Primosomal replication protein N from Neisseriales poses a mixed chemical problem. The site runs across strands and loops where arginines lie near hydrophobic side chains and exposed backbone, so a binder meets charge, shape and hydrogen bonding all at once.

Target sequence: MQNQLVLTAAVEREDALRYTPAGLPVLEMWLRHQSRQREAGFERDVGCEVQALLIGEAARKLSGSLAGKMVTVSGFLSQRSLRNPRLVLHIEHVEFVKG

Starting minibinder, 91 residues: SKEELLKEIDEELSELGVDELVEFAEAFLDPEEEDHRELVEKLKRMRDEGASKEEVRKALMKFLREYIQPEEILAYMLPFLKKFIEKKRSQ

Here is the predicted structure of the unmutated complex.
């Protein structure tokens, strides 16, 4: 079953790298997206802010290098938790955007 | 594949008793995640209420299928679980 989001956004905030008890690296961040999109035949400005998680080796390697950068990320959406319906992007891939 | 990793994890977990299943879940899962904490507390209650190891294992596997879905996390879990089992058997 498909659950895939691709988003180009600025990394507004990057939390400090942390590790689970098992040693799995976890990096939390906040992404701000701004673009123009076509909806029902009309262009409109679109903006949103998305909390995102990156885990594993990629989190360790990228920690400290994401804040203030423009990235294209892909991954899947999930609720923050069963009782918290706020959406979080679980990142599977990160690409830096060249200006 | 994800399904093969889940099958292998289930097979390895079948070798553990209730106390070891609870200990493993607490050792692997992320206490900063609310859903992970709630699962560990559920498993502890099941242990305290006399649940069988099969019941506890099924609850853990259900969580892994429904909430920890990335193949990368499961691929990390499997060798961690094998080392956990080796340590328990060498004591």
């Amino acid at each position: 079953m498909q659950n895939q989001l691709v988003l180009t956004a600025a990394v507004e905030r990057e939390d400090a790298l942390r590790y689970t008890p098992a040693g799995l690296p976890v990096l939390e961040m906040w992404l701000r997206h701004q673009s123009r999109q076509r909806e029902a035949g009309f262009e409109r400005d679109v903006g949103c802010e998305v909390q995102a998680l990156l885990i594993g080796e990629a989190a360790r390697k990228l920690s400290g290098s994401l804040a203030g950068k423009m990235v294209t990320v892909s991954g899947f959406l999930s609720q923050r938790s069963l009782r918290n319906p706020r959406l979080v992007l679980h990142i599977e891939h990160v690409e830096f955007v060249k200006g | 594949s994800k399904e093969e990793l889940l099958k292998e994890i289930d097979e390895e977990l079948s070798e553990l008793g209730v106390d070891e299943l609870v200990e493993f879940a607490e050792a692997f899962l992320d206490p900063e995640e609310e859903d992970h904490r709630e699962l560990v507390e559920k498993l502890k209650r099941m242990r305290d209420e006399g649940a069988s190891k099969e019941e506890v294992r099924k609850a853990l596997m259900k969580f892994l299928r429904e909430y920890i879905q990335p193949e990368e996390i499961l691929a990390y879990m499997l060798p961690f679980l094998k080392k956990f089992i080796e340590k328990k058997r060498s004591q």

Structures and binding effects alike come from a computer model's assessment of the interface, not from measurement. Each design makes three replacements in the incumbent, the best design so far. Residues belong to the binder unless marked as the target's.

## Design 1

L29 grazes target P21, P70 rests on target F76, and F80 covers target A22. What follows from L to I at position 29, P to R at position 70 and F to E at position 80?

Prediction: A large loss, with no reliable pose. Putting charges at two hydrophobic contacts may be the cause.

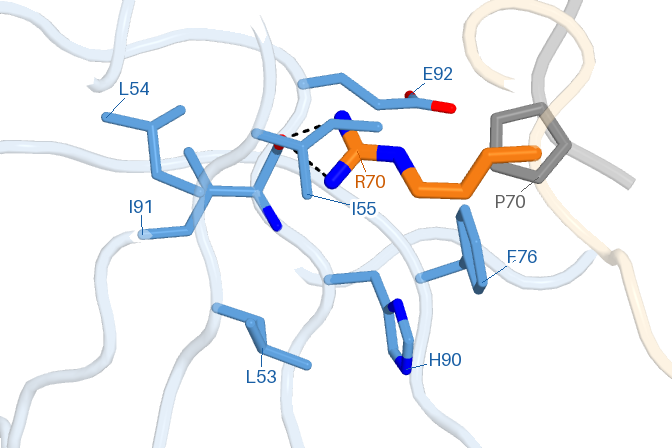
P to R at position 70 near target F76, with the old side chain gray, the new one orange and target residues blue. In every panel, a dashed line is a polar contact in that particular model; the text follows the consensus of the predictions, so the two can differ.

## Design 2

D30 and E38 form salt bridges with target R18 and R83, respectively, while I73 contacts target L24 and I55. How do D to V at position 30, E to Y at position 38 and I to Q at position 73 fare?

Prediction: They are far inferior by the score, and placement becomes uncertain. Removing two charge partners and a hydrophobic contact probably costs too much.

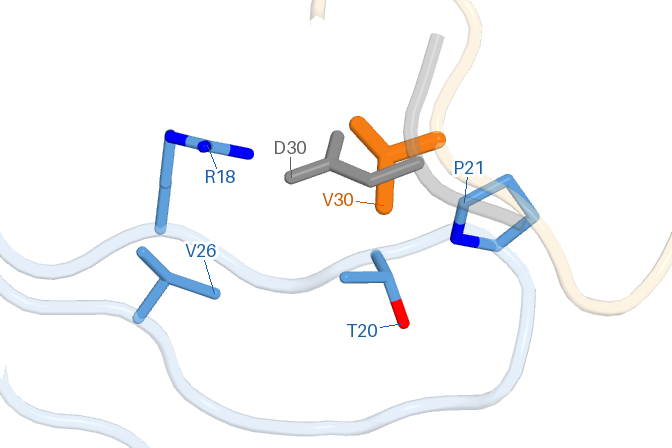
D to V at position 30, overlaid on the earlier pose near target R18 and T20.

## Design 3

L6 and H36 have no steady target contact, and P70 meets target F76. What comes of L to R at position 6, H to D at position 36 and P to G at position 70?

Prediction: A gain, and this becomes the incumbent. None of the new residues holds the target steadily, but Y76 adds a hydrogen bond to target L24's backbone. A more flexible loop might let the following helix settle, though glycine's role is not isolated.

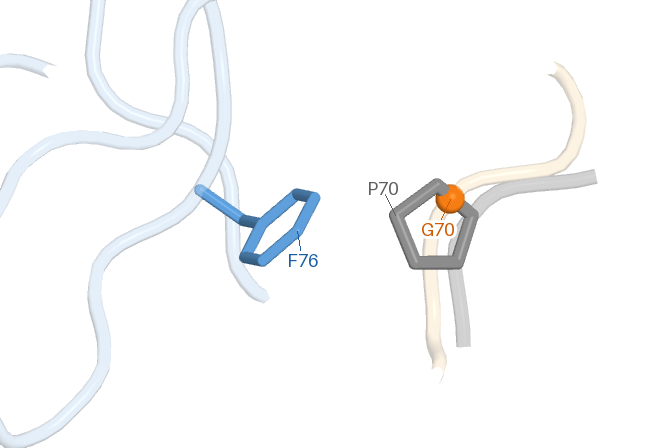
P to G at position 70 beside target F76.

## Design 4

E4 has no steady contact and L29 brushes target P21. Y76, in helix 5, lies against target A22, G23 and L24 and hydrogen-bonds to their backbone. What about E to L at position 4, L to F at position 29 and Y to E at position 76?

Prediction: The design is predicted to bind far worse. Positions 4 and 29 engage as little as before, while E76 retains only contact with target L24. Losing the ring and its hydrogen bonds is the likeliest explanation.

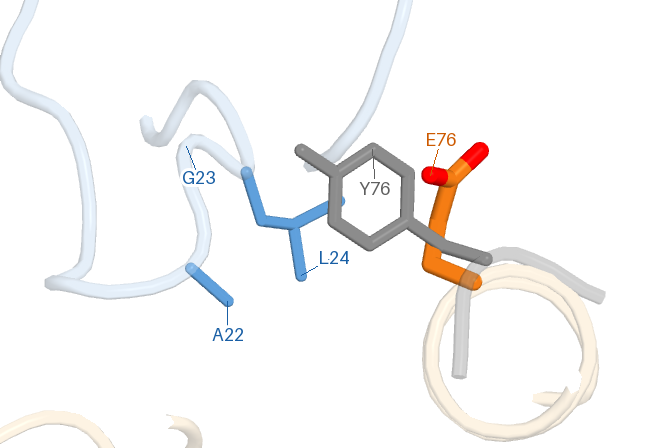
Y to E at position 76 beside target A22, G23 and L24.

## Design 5

D35 contacts target S81 and L82, bonding to the latter's backbone. I73 meets target I55, and Y76 holds target A22 to L24. What happens with D to E at position 35, I to S at position 73 and Y to E at position 76?

Prediction: The set is predicted to be very harmful, leaving no trustworthy pose. Helix 5 plausibly loses too much nonpolar surface.

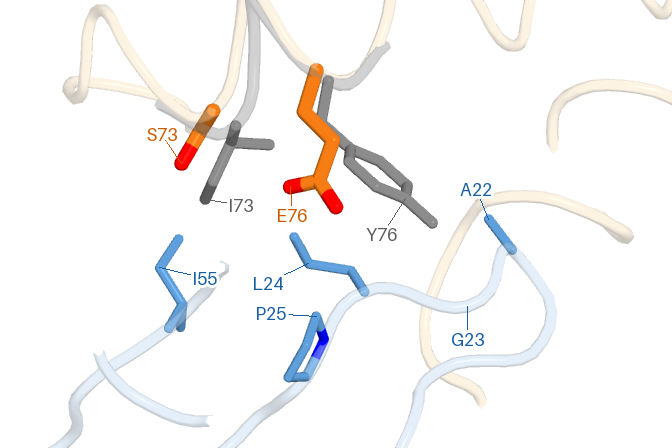
Y to E at position 76 and I to S at position 73, overlaid on the earlier pose near target L24 and I55.

## Design 6

L29 skims target P21, E72 skims target I55 to E57, and Y76 bonds to target A22 to L24. How do L to E at position 29, E to V at position 72 and Y to W at position 76 compare?

Prediction: They are predicted to be harmless, about level with the incumbent, which stays. E29 remains peripheral, V72 meets target I55, and W76 covers target G23, L24 and P25. The tyrosine's hydrogen bonds vanish, as does A27's to target A22, but added hydrophobic contact may compensate.

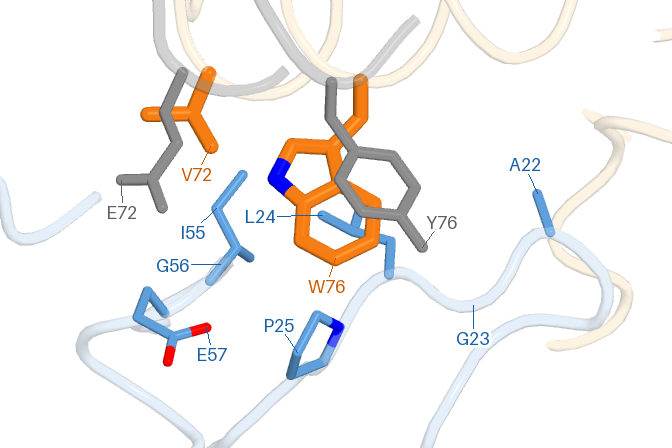
Y to W at position 76 and E to V at position 72 near target G23, L24, P25 and I55.

## Design 7

A27 shares a backbone hydrogen bond with target A22, E34 engages target S81 and R83, and Y76 spans target A22 to L24. What results from A to G at position 27, E to K at position 34 and Y to T at position 76?

Prediction: A large loss, with the binder's position unresolved. Lysine could repel target R83, and threonine is probably too short to replace the ring.

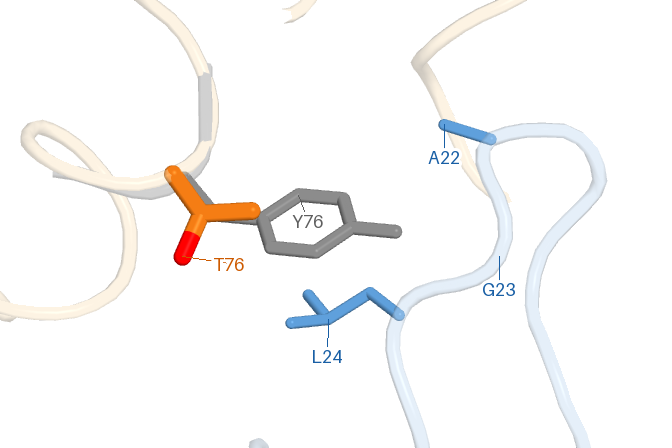
Y to T at position 76, overlaid on the earlier pose near target A22 to L24.

## Design 8

D30 pairs with target R18 and touches target T20, while D35 and Y67 both meet target L82. What is the effect of D to E at position 30, D to A at position 35 and Y to R at position 67?

Prediction: The result is far inferior by the score and lacks a dependable pose. Glutamate preserves charge but may overreach, and alanine has no side-chain group for hydrogen bonding.

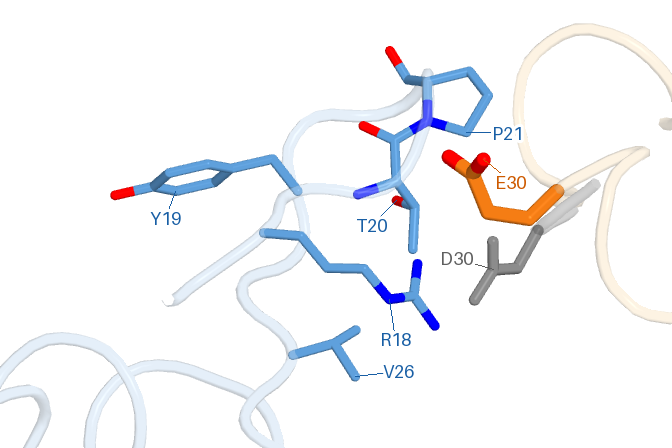
D to E at position 30, overlaid on the earlier pose near target R18 and T20.

## Design 9

A27 bonds to target A22, E33 bridges target R18 and R80 despite nearby target E28, and I73 touches target I55. What do A to V at position 27, E to R at position 33 and I to F at position 73 bring?

Prediction: The design is predicted to bind worse. F73 reaches target L24 as well as I55, but V27 loses the backbone bond and R33 only brushes target R80. The lost polar contacts seem to outweigh the added packing.

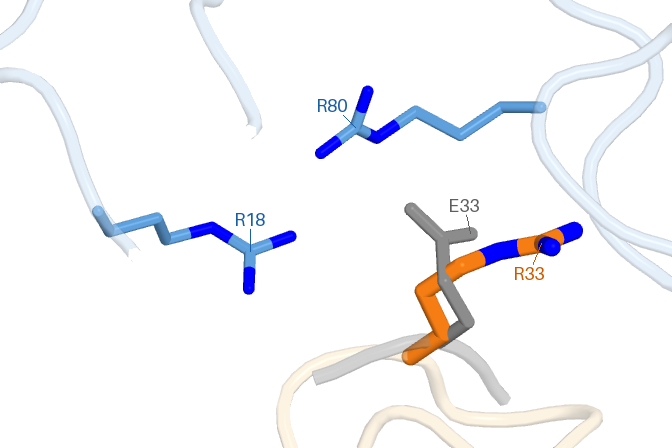
E to R at position 33 near target R18 and R80.

## Design 10

L29 and E72 lightly touch target P21 and I55 to E57, respectively, and D35 bonds to target L82's backbone. What about L to I at position 29, D to Y at position 35 and E to R at position 72?

Prediction: A large loss. I29 stays marginal, R72 bonds to target E92's backbone, and Y35 lies along target R80 to L82 without the old hydrogen bond. Bulk may be a poor substitute for that bond.

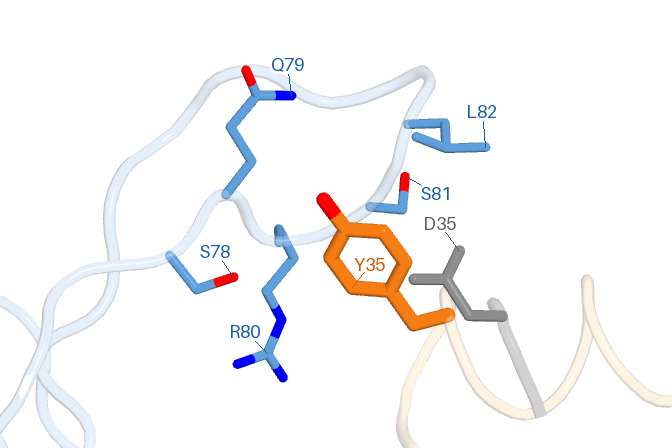
D to Y at position 35 beside target R80, S81 and L82.

## Design 11

E33 pairs with target R18 and R80, Q69 rests against target F76, and E72 grazes target I55 to E57. How do E to Q at position 33, Q to V at position 69 and E to L at position 72 fare?

Prediction: Together they are predicted to be harmful. V69 keeps target F76 and L72 settles against target I55, but Q33 forms neither salt bridge. Since glutamine resembles glutamate in size, the missing charge probably matters.

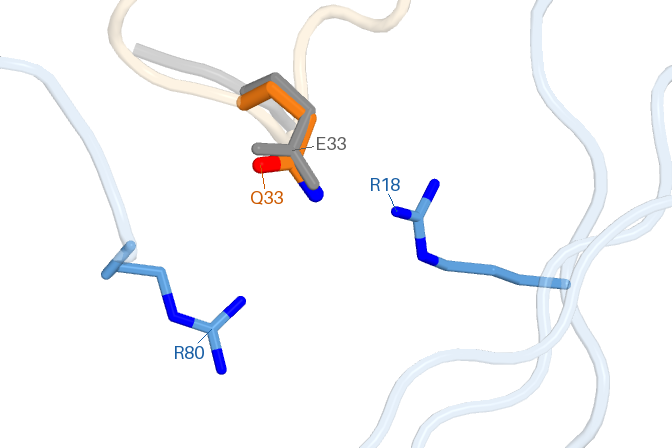
E to Q at position 33 near target R18 and R80.

## Design 12

P31 sits against target P21, E34 engages target S81 and R83, and Y76 bonds to target A22 to L24. What follows from P to Q at position 31, E to Q at position 34 and Y to W at position 76?

Prediction: The design is predicted to bind much worse. Both glutamines make only glancing contact, while W76 again covers target G23 to P25. Tryptophan was tolerated in design 6, so suspicion falls on the glutamines, although V72 is absent here.

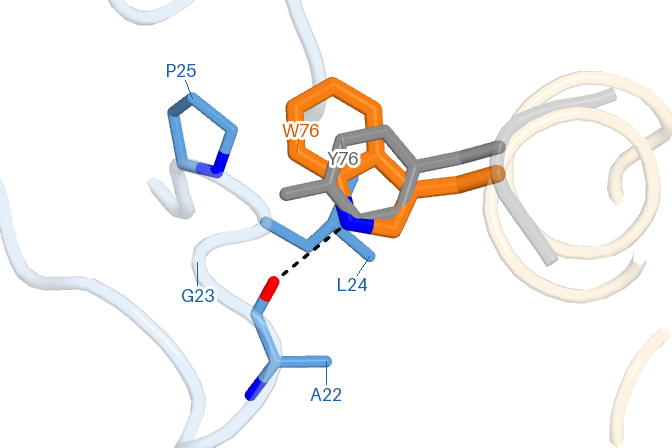
Y to W at position 76 beside target A22 to P25.

## Design 13

E32 lies against target R18, E33 bridges target R18 and R80, and F80 covers target A22. What comes of E to R at position 32, E to M at position 33 and F to W at position 80?

Prediction: They are far inferior by the score, yielding no credible pose. The loop trades two acids for a positive and a neutral residue, a likely mismatch with the arginines.

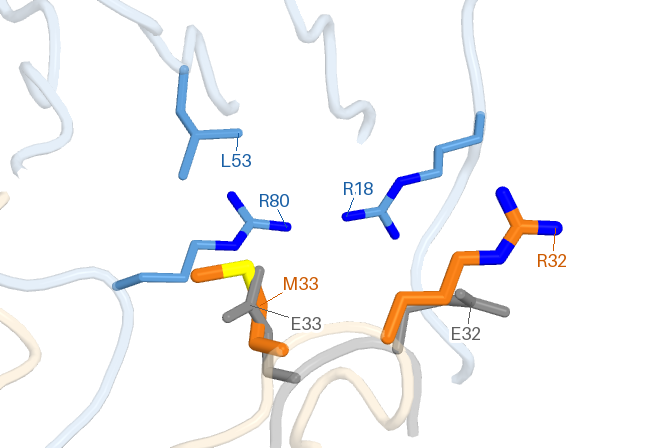
E to M at position 33 and E to R at position 32 near target R18 and R80.

## Design 14

D35 bonds to target L82, while Y76 and F80 both contact target A22. What happens with D to W at position 35, Y to N at position 76 and F to W at position 80?

Prediction: The combination is predicted to be very harmful, and docking is uncertain. Tryptophan may crowd position 35, while asparagine offers little of tyrosine's surface.

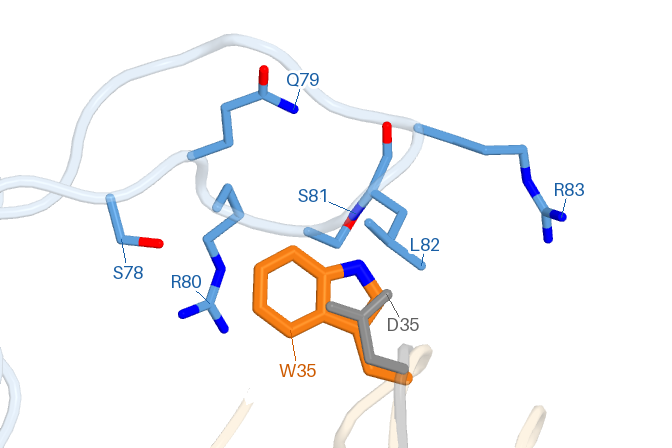
D to W at position 35, overlaid on the earlier pose near target S81 and L82.

## Design 15

Along helix 5, E72 skims target I55 to E57, Y76 spans target A22 to L24, and F80 meets target A22. What results from E to D at position 72, Y to E at position 76 and F to Q at position 80?

Prediction: A large loss, without a convincing pose. Removing both rings probably leaves this target loop poorly covered.

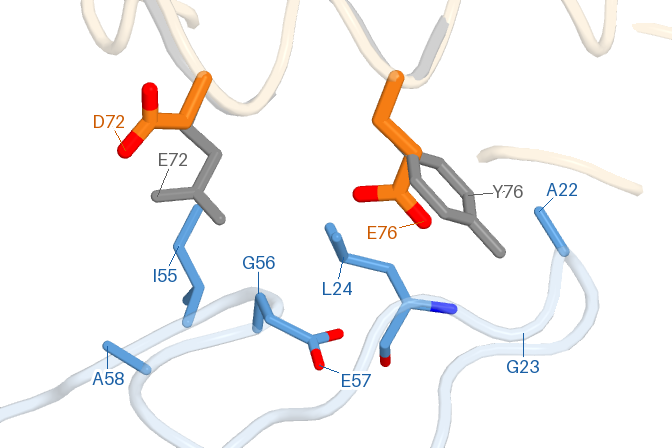
Y to E at position 76 and E to D at position 72, overlaid on the earlier pose near target L24 and I55.

## Design 16

A27 bonds to target A22, L29 brushes target P21, and Y76 bonds to target A22, G23 and L24. How do A to E at position 27, L to I at position 29 and Y to H at position 76 compare?

Prediction: They are inferior by the score. E27 loses its backbone bond, I29 stays marginal, and I73 gains contact with target L24. H76 touches the same residues as tyrosine but bonds only to target A22, suggesting a partial substitute.

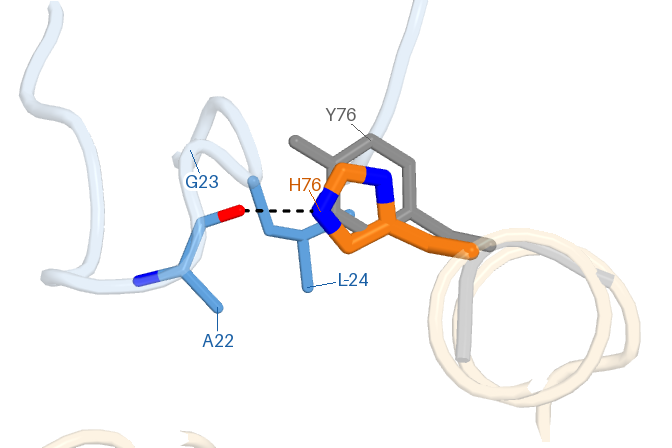
Y to H at position 76 beside target A22, G23 and L24.

## Design 17

L29 grazes target P21, Y67 leans on target L82, and E86 has no steady contact. What do L to F at position 29, Y to R at position 67 and E to K at position 86 bring?

Prediction: The set is predicted to be helpful and becomes the incumbent. F29 still grazes target P21, R67 keeps target L82, and K86 has no steady partner. These contacts do not explain the gain.

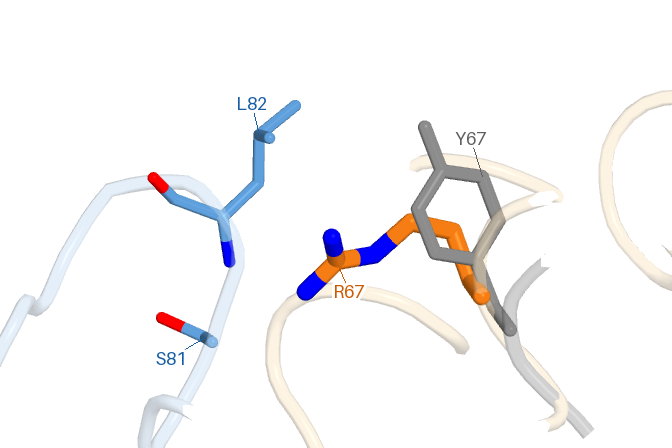
Y to R at position 67 near target S81 and L82.

## Design 18

L64 and K86 lack steady target contacts, and G70 just brushes target F76. What is the effect of L to V at position 64, G to P at position 70 and K to E at position 86?

Prediction: The design is predicted to bind far worse, with no reliable placement. Two replacements undo parts of earlier gains, and valine may unsettle helix 4, but their effects cannot be separated.

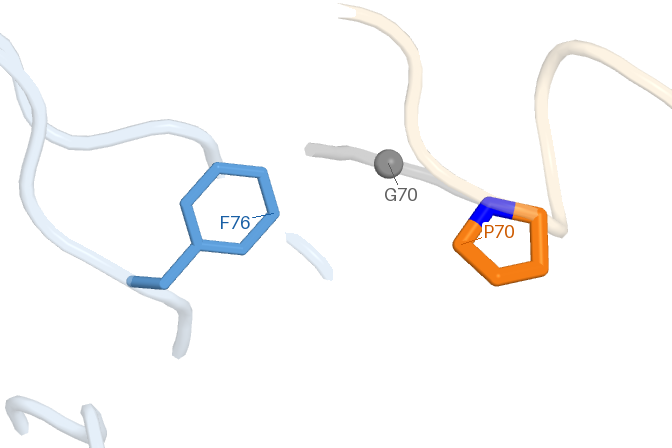
G to P at position 70, overlaid on the earlier pose near target F76.

## What the target favors

Design 17 is the best overall, far superior to the start by the score and with a confidently modelled interface. It carries R6, D36 and G70 from design 3, plus F29, R67 and K86.

Final sequence: SKEELRKEIDEELSELGVDELVEFAEAFFDPEEEDDRELVEKLKRMRDEGASKEEVRKALMKFLRERIQGEEILAYMLPFLKKFIKKKRSQ

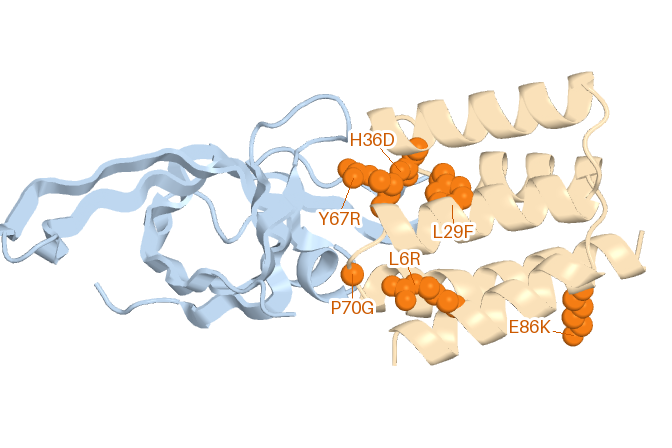
The final complex, with the target pale blue, the binder pale orange and side chains that differ from the start as orange spheres.

The predictions favor an acidic stretch facing the target's arginines: D30 for target R18, E33 for target R18 and R80, and E34 and E38 near target S81 and R83. The compact D35 suits the backbone of target L82.

They also favor covering the target's loop from P21 to L24 with P31, F28, F80 and a large aromatic residue at position 76, where tyrosine adds backbone hydrogen bonds. A27 supplies another such bond, hydrophobic I73 meets target I55, and Q69 contacts target F76 and S78. Glycine at position 70 accompanies both gains.

The changes to avoid are neutralizing or reversing the acids, enlarging position 35, and putting small or acidic residues at position 76. Because replacements always come together, these preferences remain inferences from predicted binding.